Student: What surface does this nanobody cover on its target, a YlxR domain-containing protein from Eubacteriales? Both chains are numbered sequentially, without an antibody numbering scheme.

Target: MRSCIGCGAKKPKKELIRIVREPDGSIHPDASGRSNGRGAYLCRDIACLQRCRKTNGLNRAFREQVTSSVYAALEKEFTELNDGPCESD

Starting nanobody: QVQLVESGGGLVQAGGSLRLSCAASGSISSLNSMGWYRQAPGKQRELVAVIDFRGKPNYADSVEGRSTISSDNAKNTVYLQLSSLKPEDTAVYYCNAEEMGRDPDGDVEFYWGQGTQVTVSS

Predicted complex (target, then binder):
Amino acid sequence: MRSCIGCGAKKPKKELIRIVREPDGSIHPDASGRSNGRGAYLCRDIACLQRCRKTNGLNRAFREQVTSSVYAALEKEFTELNDGPCESD
Amino acid sequence: QVQLVESGGGLVQAGGSLRLSCAASGSISSLNSMGWYRQAPGKQRELVAVIDFRGKPNYADSVEGRSTISSDNAKNTVYLQLSSLKPEDTAVYYCNAEEMGRDPDGDVEFYWGQGTQVTVSS
Repeated sequence: MRSCIGCGAKKPKKELIRIVREPDGSIHPDASGRSNGRGAYLCRDIACLQRCRKTNGLNRAFREQVTSSVYAALEKEFTELNDGPCESD
Repeated sequence: QVQLVESGGGLVQAGGSLRLSCAASGSISSLNSMGWYRQAPGKQRELVAVIDFRGKPNYADSVEGRSTISSDNAKNTVYLQLSSLKPEDTAVYYCNAEEMGRDPDGDVEFYWGQGTQVTVSS
């Protein structure tokens, strides 16, 4: 069980997307769960990423400035991973 | 292990103010932030305010301009001042602490208080 950094909900890890900050500074979704680095978890819902972006959640989690381009890339990745729950809106 | 104790909740009339307190104890040496979430019945829990280890606050849009989060000099206690309260602010308010991961995987961990009820009457 982990908490979503966007909404705070506790969910099993498999219902969450792990966002990893690797030692080289790259920040991306970690589909395998095996990437080395600091992880933070978000619900698969893109609204949670947007909440996280608004409140600088990854900036806090990783103790660094996370740029708008990194958040935009993560939004694209969320769309590709979240194939299922709602095709409208 | 981090332990969080909230206080300051209660009943207040619309337009009023309330100050919530949260004291952290236990293994608190690596907290990234402390903050407040709230959950109204039948609704999803939502972030209200958070203050990071540098003292930088962030606020949800729903309370921006009506709330102030601050920390004690010892950084073990945070305060949330709520003003211009509205009936829609009624919820259980949960203190939250975010810790840098000490797990083998290094992941960020969240700790939660038991919650304090805030009720705003019209």

Tutor: It covers an arginine-rich face. CDR1 and CDR2 sit against the target's helical T55 and R60 and the nearby loop residue R63. CDR3 runs along the target's R38 to Y41 strand and reaches I5 and R18. All structures and binding effects here come from computation, not from experiments.

Student: Each trial is compared with the incumbent, the best design so far. The first is F53Y/V108L. In CDR2, F53 lies against target R63; in CDR3, V108 touches target A61 and pairs backbones with G39. What happens?

Tutor: The pair is predicted to strengthen binding and becomes the incumbent. Y53 adds a hydrogen bond to the backbone of target R63, while L108 keeps the old contacts and reaches target I5 and A40. The hydroxyl, the fuller hydrophobic packing or both could be responsible.

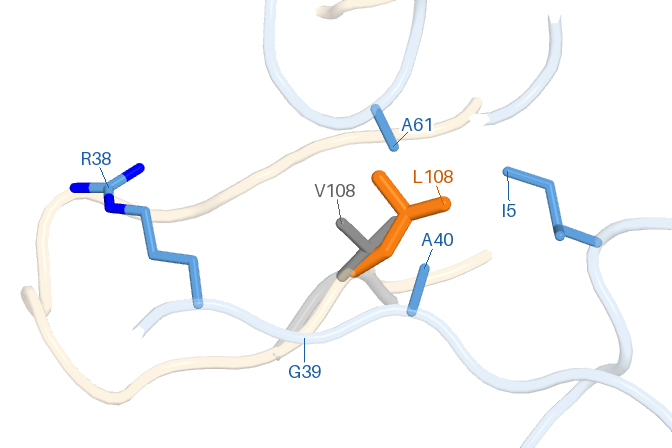
V108L beside target I5, G39, A40 and A61, with the old side chain gray, the new one orange and target residues blue. In every panel, a dashed line is a polar contact in that particular model; only those that persist from model to model count as bonds in the text.

Student: What about V50M/G101A/F110R? V50 rests on target R60, the G101 backbone bonds to target R38, and F110 covers target S3 and I5.

Tutor: Predicted affinity is far lower, and no reliable bound arrangement emerges. A charged arginine may suit the greasy I5 poorly, but no single replacement can be blamed.

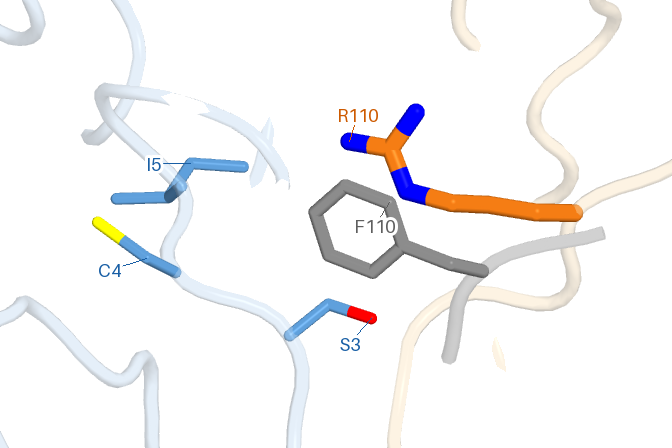
F110R with target S3, C4 and I5.

Student: And S30K/S33I/V50P? In CDR1, the S30 backbone bonds to target R63 and S33 grazes target R60, the residue V50 leans on.

Tutor: It underperforms badly in silico, leaving no trustworthy contacts to read. Proline might disturb the binder's strand, or lysine might be repelled by the target's arginines.

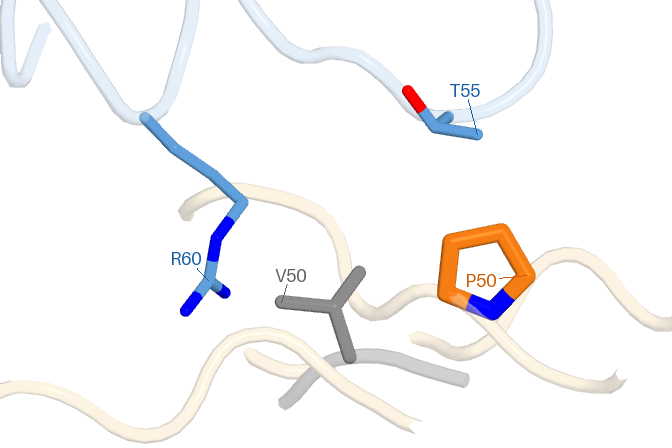
V50P with target T55 and R60.

Student: Next is S30E/N58I. S30 has that backbone bond, and CDR2's N58 touches target T55 and hydrogen-bonds to its backbone and to N56.

Tutor: This is predicted to weaken binding. E30 gains a salt bridge to target R63, but I58, against target T55 and R60, cannot make asparagine's hydrogen bonds. Salt bridges from binder E64 to target K54 and binder D107 to target R2 also disappear. The losses probably outweigh the gain.

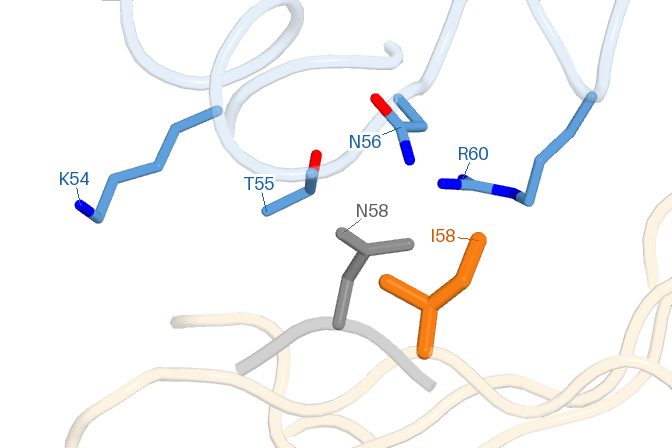
N58I with target K54, T55, N56 and R60.

Student: What does S33G do alone, given that S33 only brushes target R60?

Tutor: It outperforms the incumbent in silico and is carried forward. G33 has no lasting target contact, although the backbone of binder D103 gains a bond to target R38. Glycine may let CDR1 settle differently; the local contacts don't explain the result.

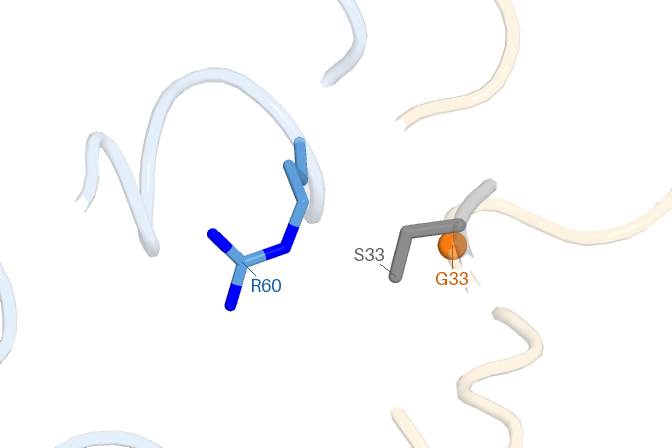
S33G near target R60.

Student: Then comes N58R/G106Y/F110Y. N58 touches target T55, CDR3's G106 skims target R38 and G39, and F110 sits on target S3 and I5.

Tutor: Predicted affinity drops sharply. R58 contacts target T55 and N56, Y106 hardly meets the target, and Y110 keeps the old partners. Elsewhere, binder S30 loses target R63, and binder N32 trades its bond to target A61 for one to R63. Bulk at 106 may shift the fit, though it isn't tested alone.

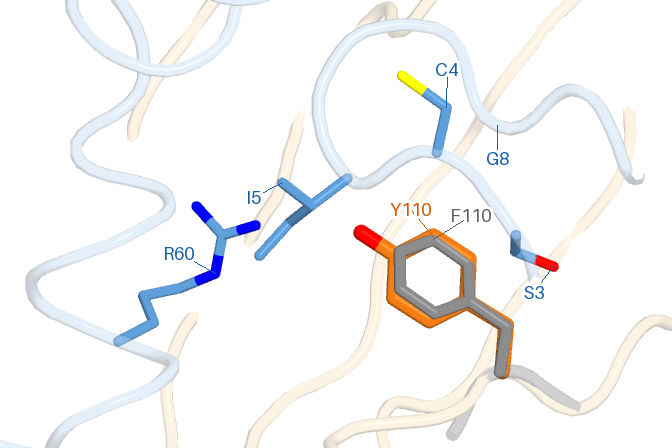
F110Y with target S3, I5, G8 and R60.

Student: How does V50E/G106L fare? V50 lies against target R60, and G106 lightly touches target R38 and G39.

Tutor: It is predicted to weaken binding greatly, and the model finds no dependable complex. Glutamate near arginine sounds attractive, but a charge may fit poorly where valine packs. Leucine could also strain the CDR3 loop.

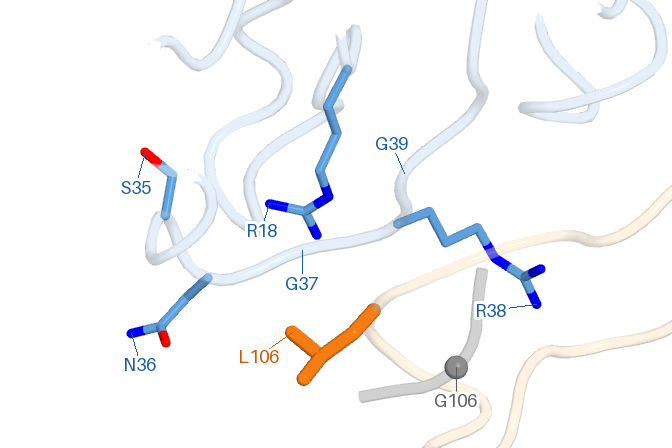
G106L with target R18, N36, G37, R38 and G39.

Student: Consider G106I/D107N. Next to that glycine, D107 forms a salt bridge with target R18, and both packs against and hydrogen-bonds to target G39 and Y41.

Tutor: In silico, this underperforms by a wide margin. I106 reaches target R2. N107 bonds to the backbones of target G39 and A61 but gives up R18 and Y41. A neutral amide cannot replace the charge pairing, which plausibly costs something, as may losing the glycine.

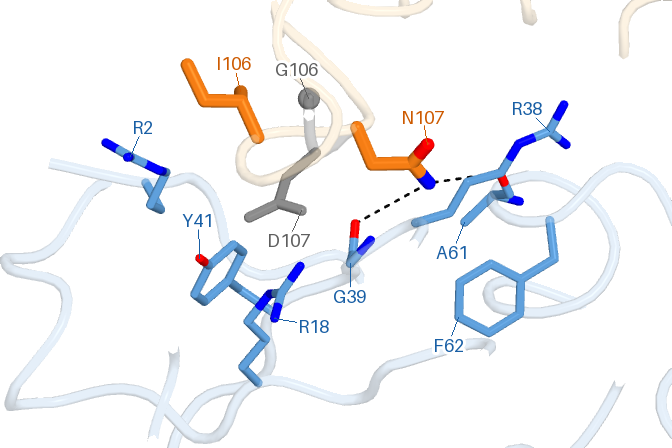
G106I/D107N with target R2, R18, G39, Y41 and A61.

Student: What of L31D/Y53N/E98Y? The L31 backbone and the Y53 side chain engage target R63, while CDR3's E98 forms a salt bridge with target R60.

Tutor: Predicted affinity is much lower, and the nanobody cannot be placed with confidence. Removing both an aromatic ring from target R63 and an acid from target R60 may undermine that side of the interface.

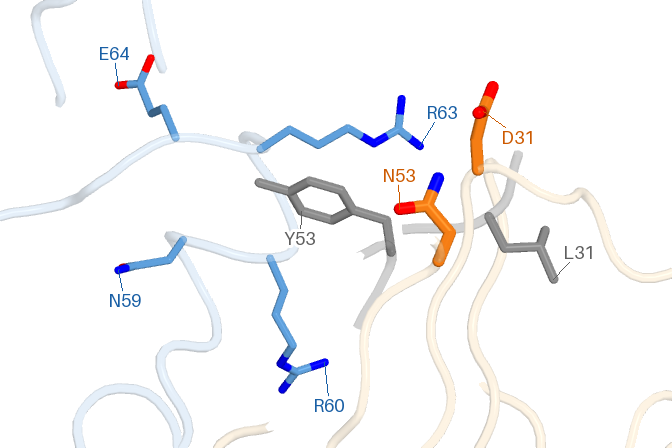
L31D/Y53N with target N59, R60, R63 and E64.

Student: And D52P/D105V/G106A? CDR2's D52 rests on target R60, D105 just reaches target R38, and G106 skims target R38 and G39.

Tutor: The combination is predicted to weaken binding severely. P52 still meets target R60, V105 grazes target G37, and A106 pairs backbones with target G39. These contacts don't explain the drop; restricted loop shapes or the loss of acids near a basic surface might.

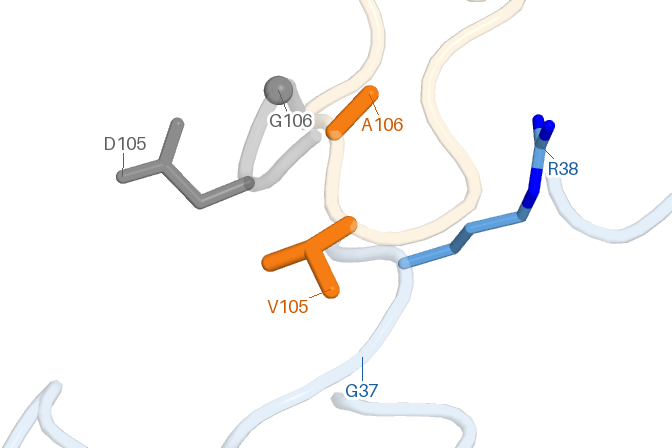
D105V/G106A with target G37 and R38.

Student: What about N32S alone? In CDR1, N32 hydrogen-bonds to the backbones of target R60 and A61.

Tutor: It underperforms in silico. S32 makes only glancing contact with target R60, A61 and R63, and binder D103 loses its bond to target R38. Serine is probably too short to stand in for the amide.

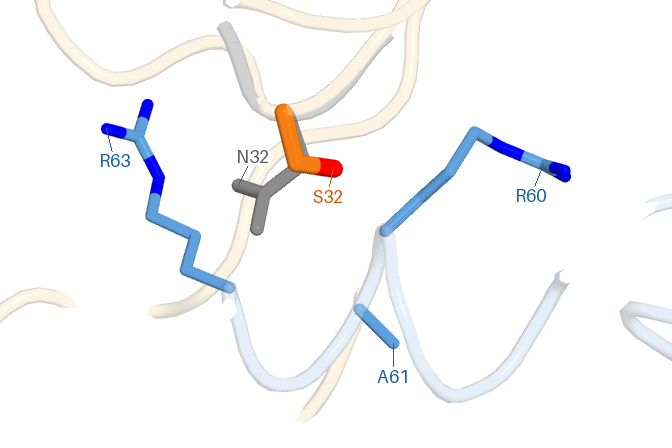
N32S with target R60, A61 and R63.

Student: Next is D105N/F110H. D105 scarcely touches target R38, and F110 covers target S3 and I5.

Tutor: Predicted affinity is higher, making this the incumbent. N105 lies against target N36 and bonds to the G37 backbone. H110 keeps a ring on target S3 and I5, and binder W112 gains a hydrogen bond to S3. The added polar contacts may help, though the credit cannot be divided.

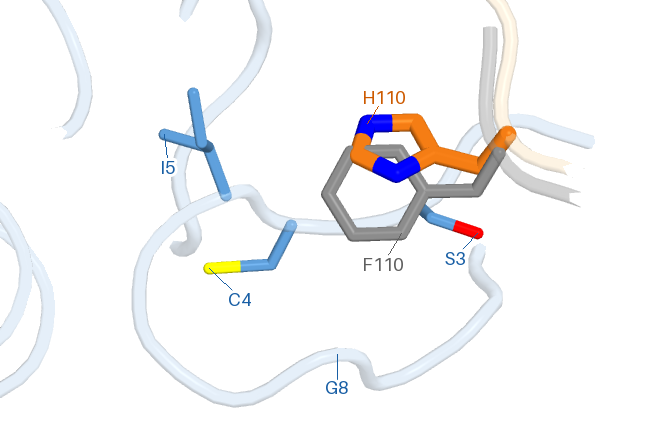
F110H with target S3, C4, I5 and G8.

Student: How about R54N/G101P/R102D? The binder's R54 has no persistent target contact, while G101 and R102 bond to target R38 through their backbones.

Tutor: This set is predicted to strengthen binding and is kept. N54 still makes no steady contact, and P101 and D102 preserve the backbone bonds. Binder P104 now pairs backbones with target R38, although binder D107 loses its bond to target G39. Shedding positive charge may suit this basic face, and proline may steady CDR3.

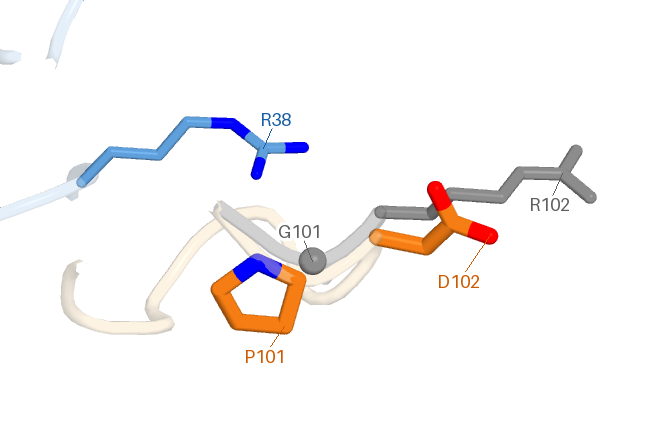
G101P/R102D with target R38.

Student: Then N32G/N105D. N32 holds the backbones of target R60 and A61, and N105 that of target G37.

Tutor: It underperforms heavily in silico. D105 keeps the bond to target G37 and touches N36, whereas G32 loses its hydrogen bonds and binder S30 lets go of target R63. That points toward position 32, without clearing the aspartate.

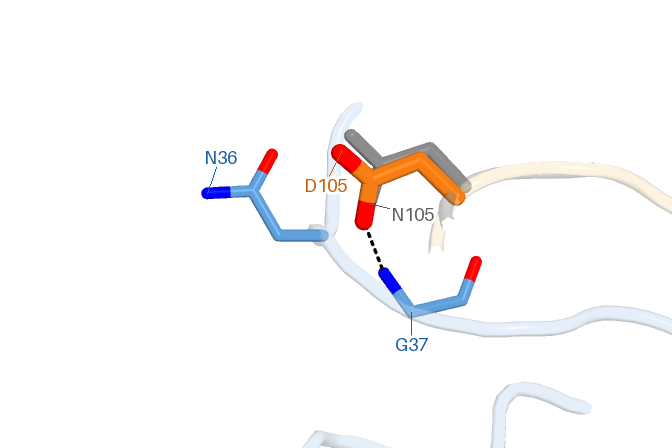
N105D with target N36 and G37.

Student: What happens with D102W/G106I? The D102 backbone bonds to target R38, and G106 now pairs backbones with target G39.

Tutor: Predicted affinity falls a long way. W102 barely reaches target R38, and the I106 backbone bonds to R38 instead of G39. Binder S30 and N32 also lose their bonds to target R63 and A61, respectively. The bulky side chains may pull CDR3 out of alignment.

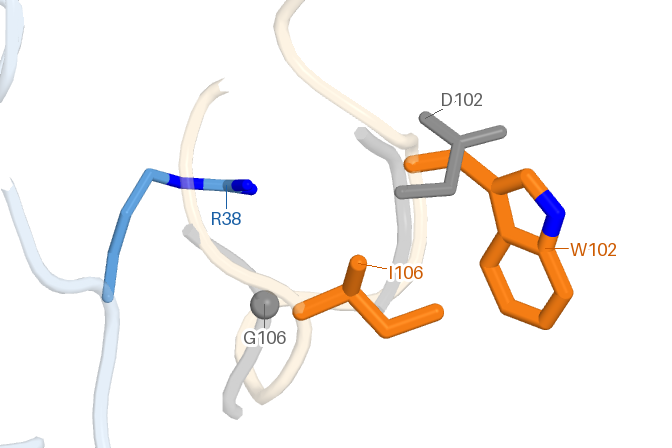
D102W/G106I with target R38.

Student: And N32A by itself, at the asparagine bonded to target R60 and A61?

Tutor: It is predicted to weaken binding greatly. A32 touches target R60, but a methyl group cannot hydrogen-bond, and contacts gained in CDR3 apparently don't compensate. Together with the serine and glycine variants, this suggests the amide matters.

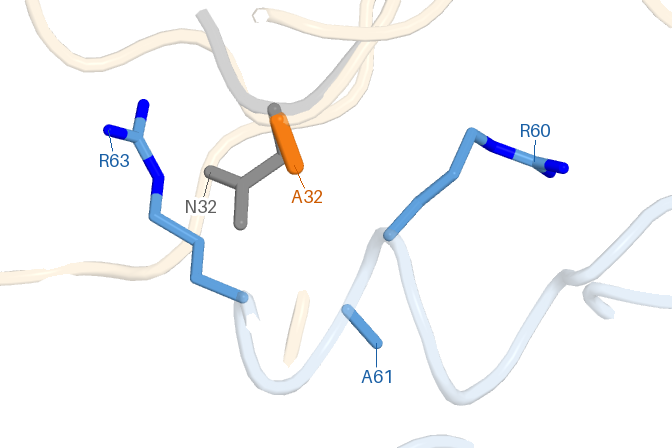
N32A with target R60, A61 and R63.

Student: What about L31F? L31 bonds to target R63 through its backbone.

Tutor: Predicted affinity is essentially unchanged, so the incumbent stays. F31 only brushes target R63, while binder N32 now packs against that arginine. The contact changes may roughly cancel.

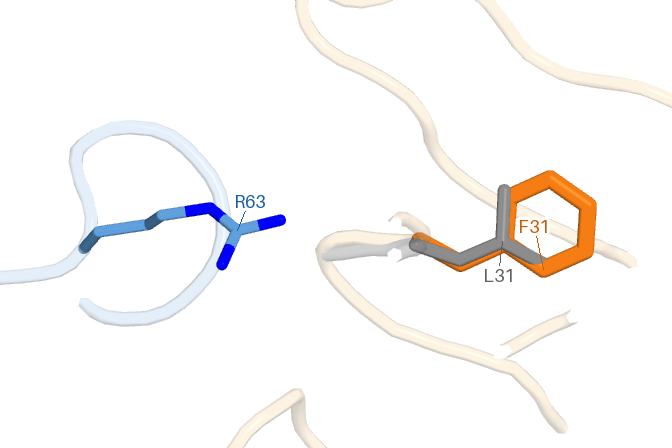
L31F with target R63.

Student: Which design comes out best overall?

Tutor: The one carrying S33G/F53Y/R54N/G101P/R102D/D105N/V108L/F110H. It far outperforms the start in silico, and its interface is modelled with confidence.

Final nanobody: QVQLVESGGGLVQAGGSLRLSCAASGSISSLNGMGWYRQAPGKQRELVAVIDYNGKPNYADSVEGRSTISSDNAKNTVYLQLSSLKPEDTAVYYCNAEEMPDDPNGDLEHYWGQGTQVTVSS

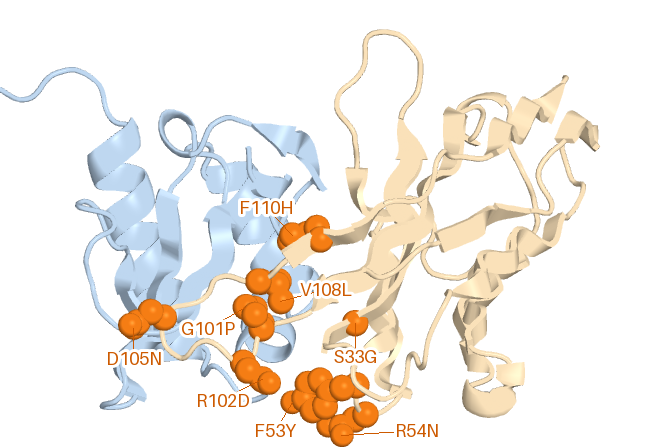
The final complex, with the target pale blue, the binder pale orange and side chains that differ from the start as orange spheres.

Student: So what does this target want from a binder?

Tutor: Around target R60, A61 and R63, the predictions favor asparagine at binder position 32 for backbone hydrogen bonds and glycine at 33. These have the most direct support, from single replacements. The best design also offers an acid at 98 and valine at 50 to target R60, and tyrosine at 53 to target R63.

Along the target's R38 to Y41 strand, they favor a CDR3 that bonds through its backbone, with proline at 101, aspartate at 102, asparagine at 105 and glycine at 106. Binder D107 supplies the charge for target R18, while L108 and a ring at 110, here histidine, cover target I5. In the framework, binder D61 and E64 pair with target K54.

The predictions argue against shortening binder N32. They also discourage replacing binder V50 or G106, or removing the acids at 98 and 107, although those changes only appear alongside others. Acids placed against particular target arginines look useful, but extra negative charge alone is no guarantee of higher predicted affinity.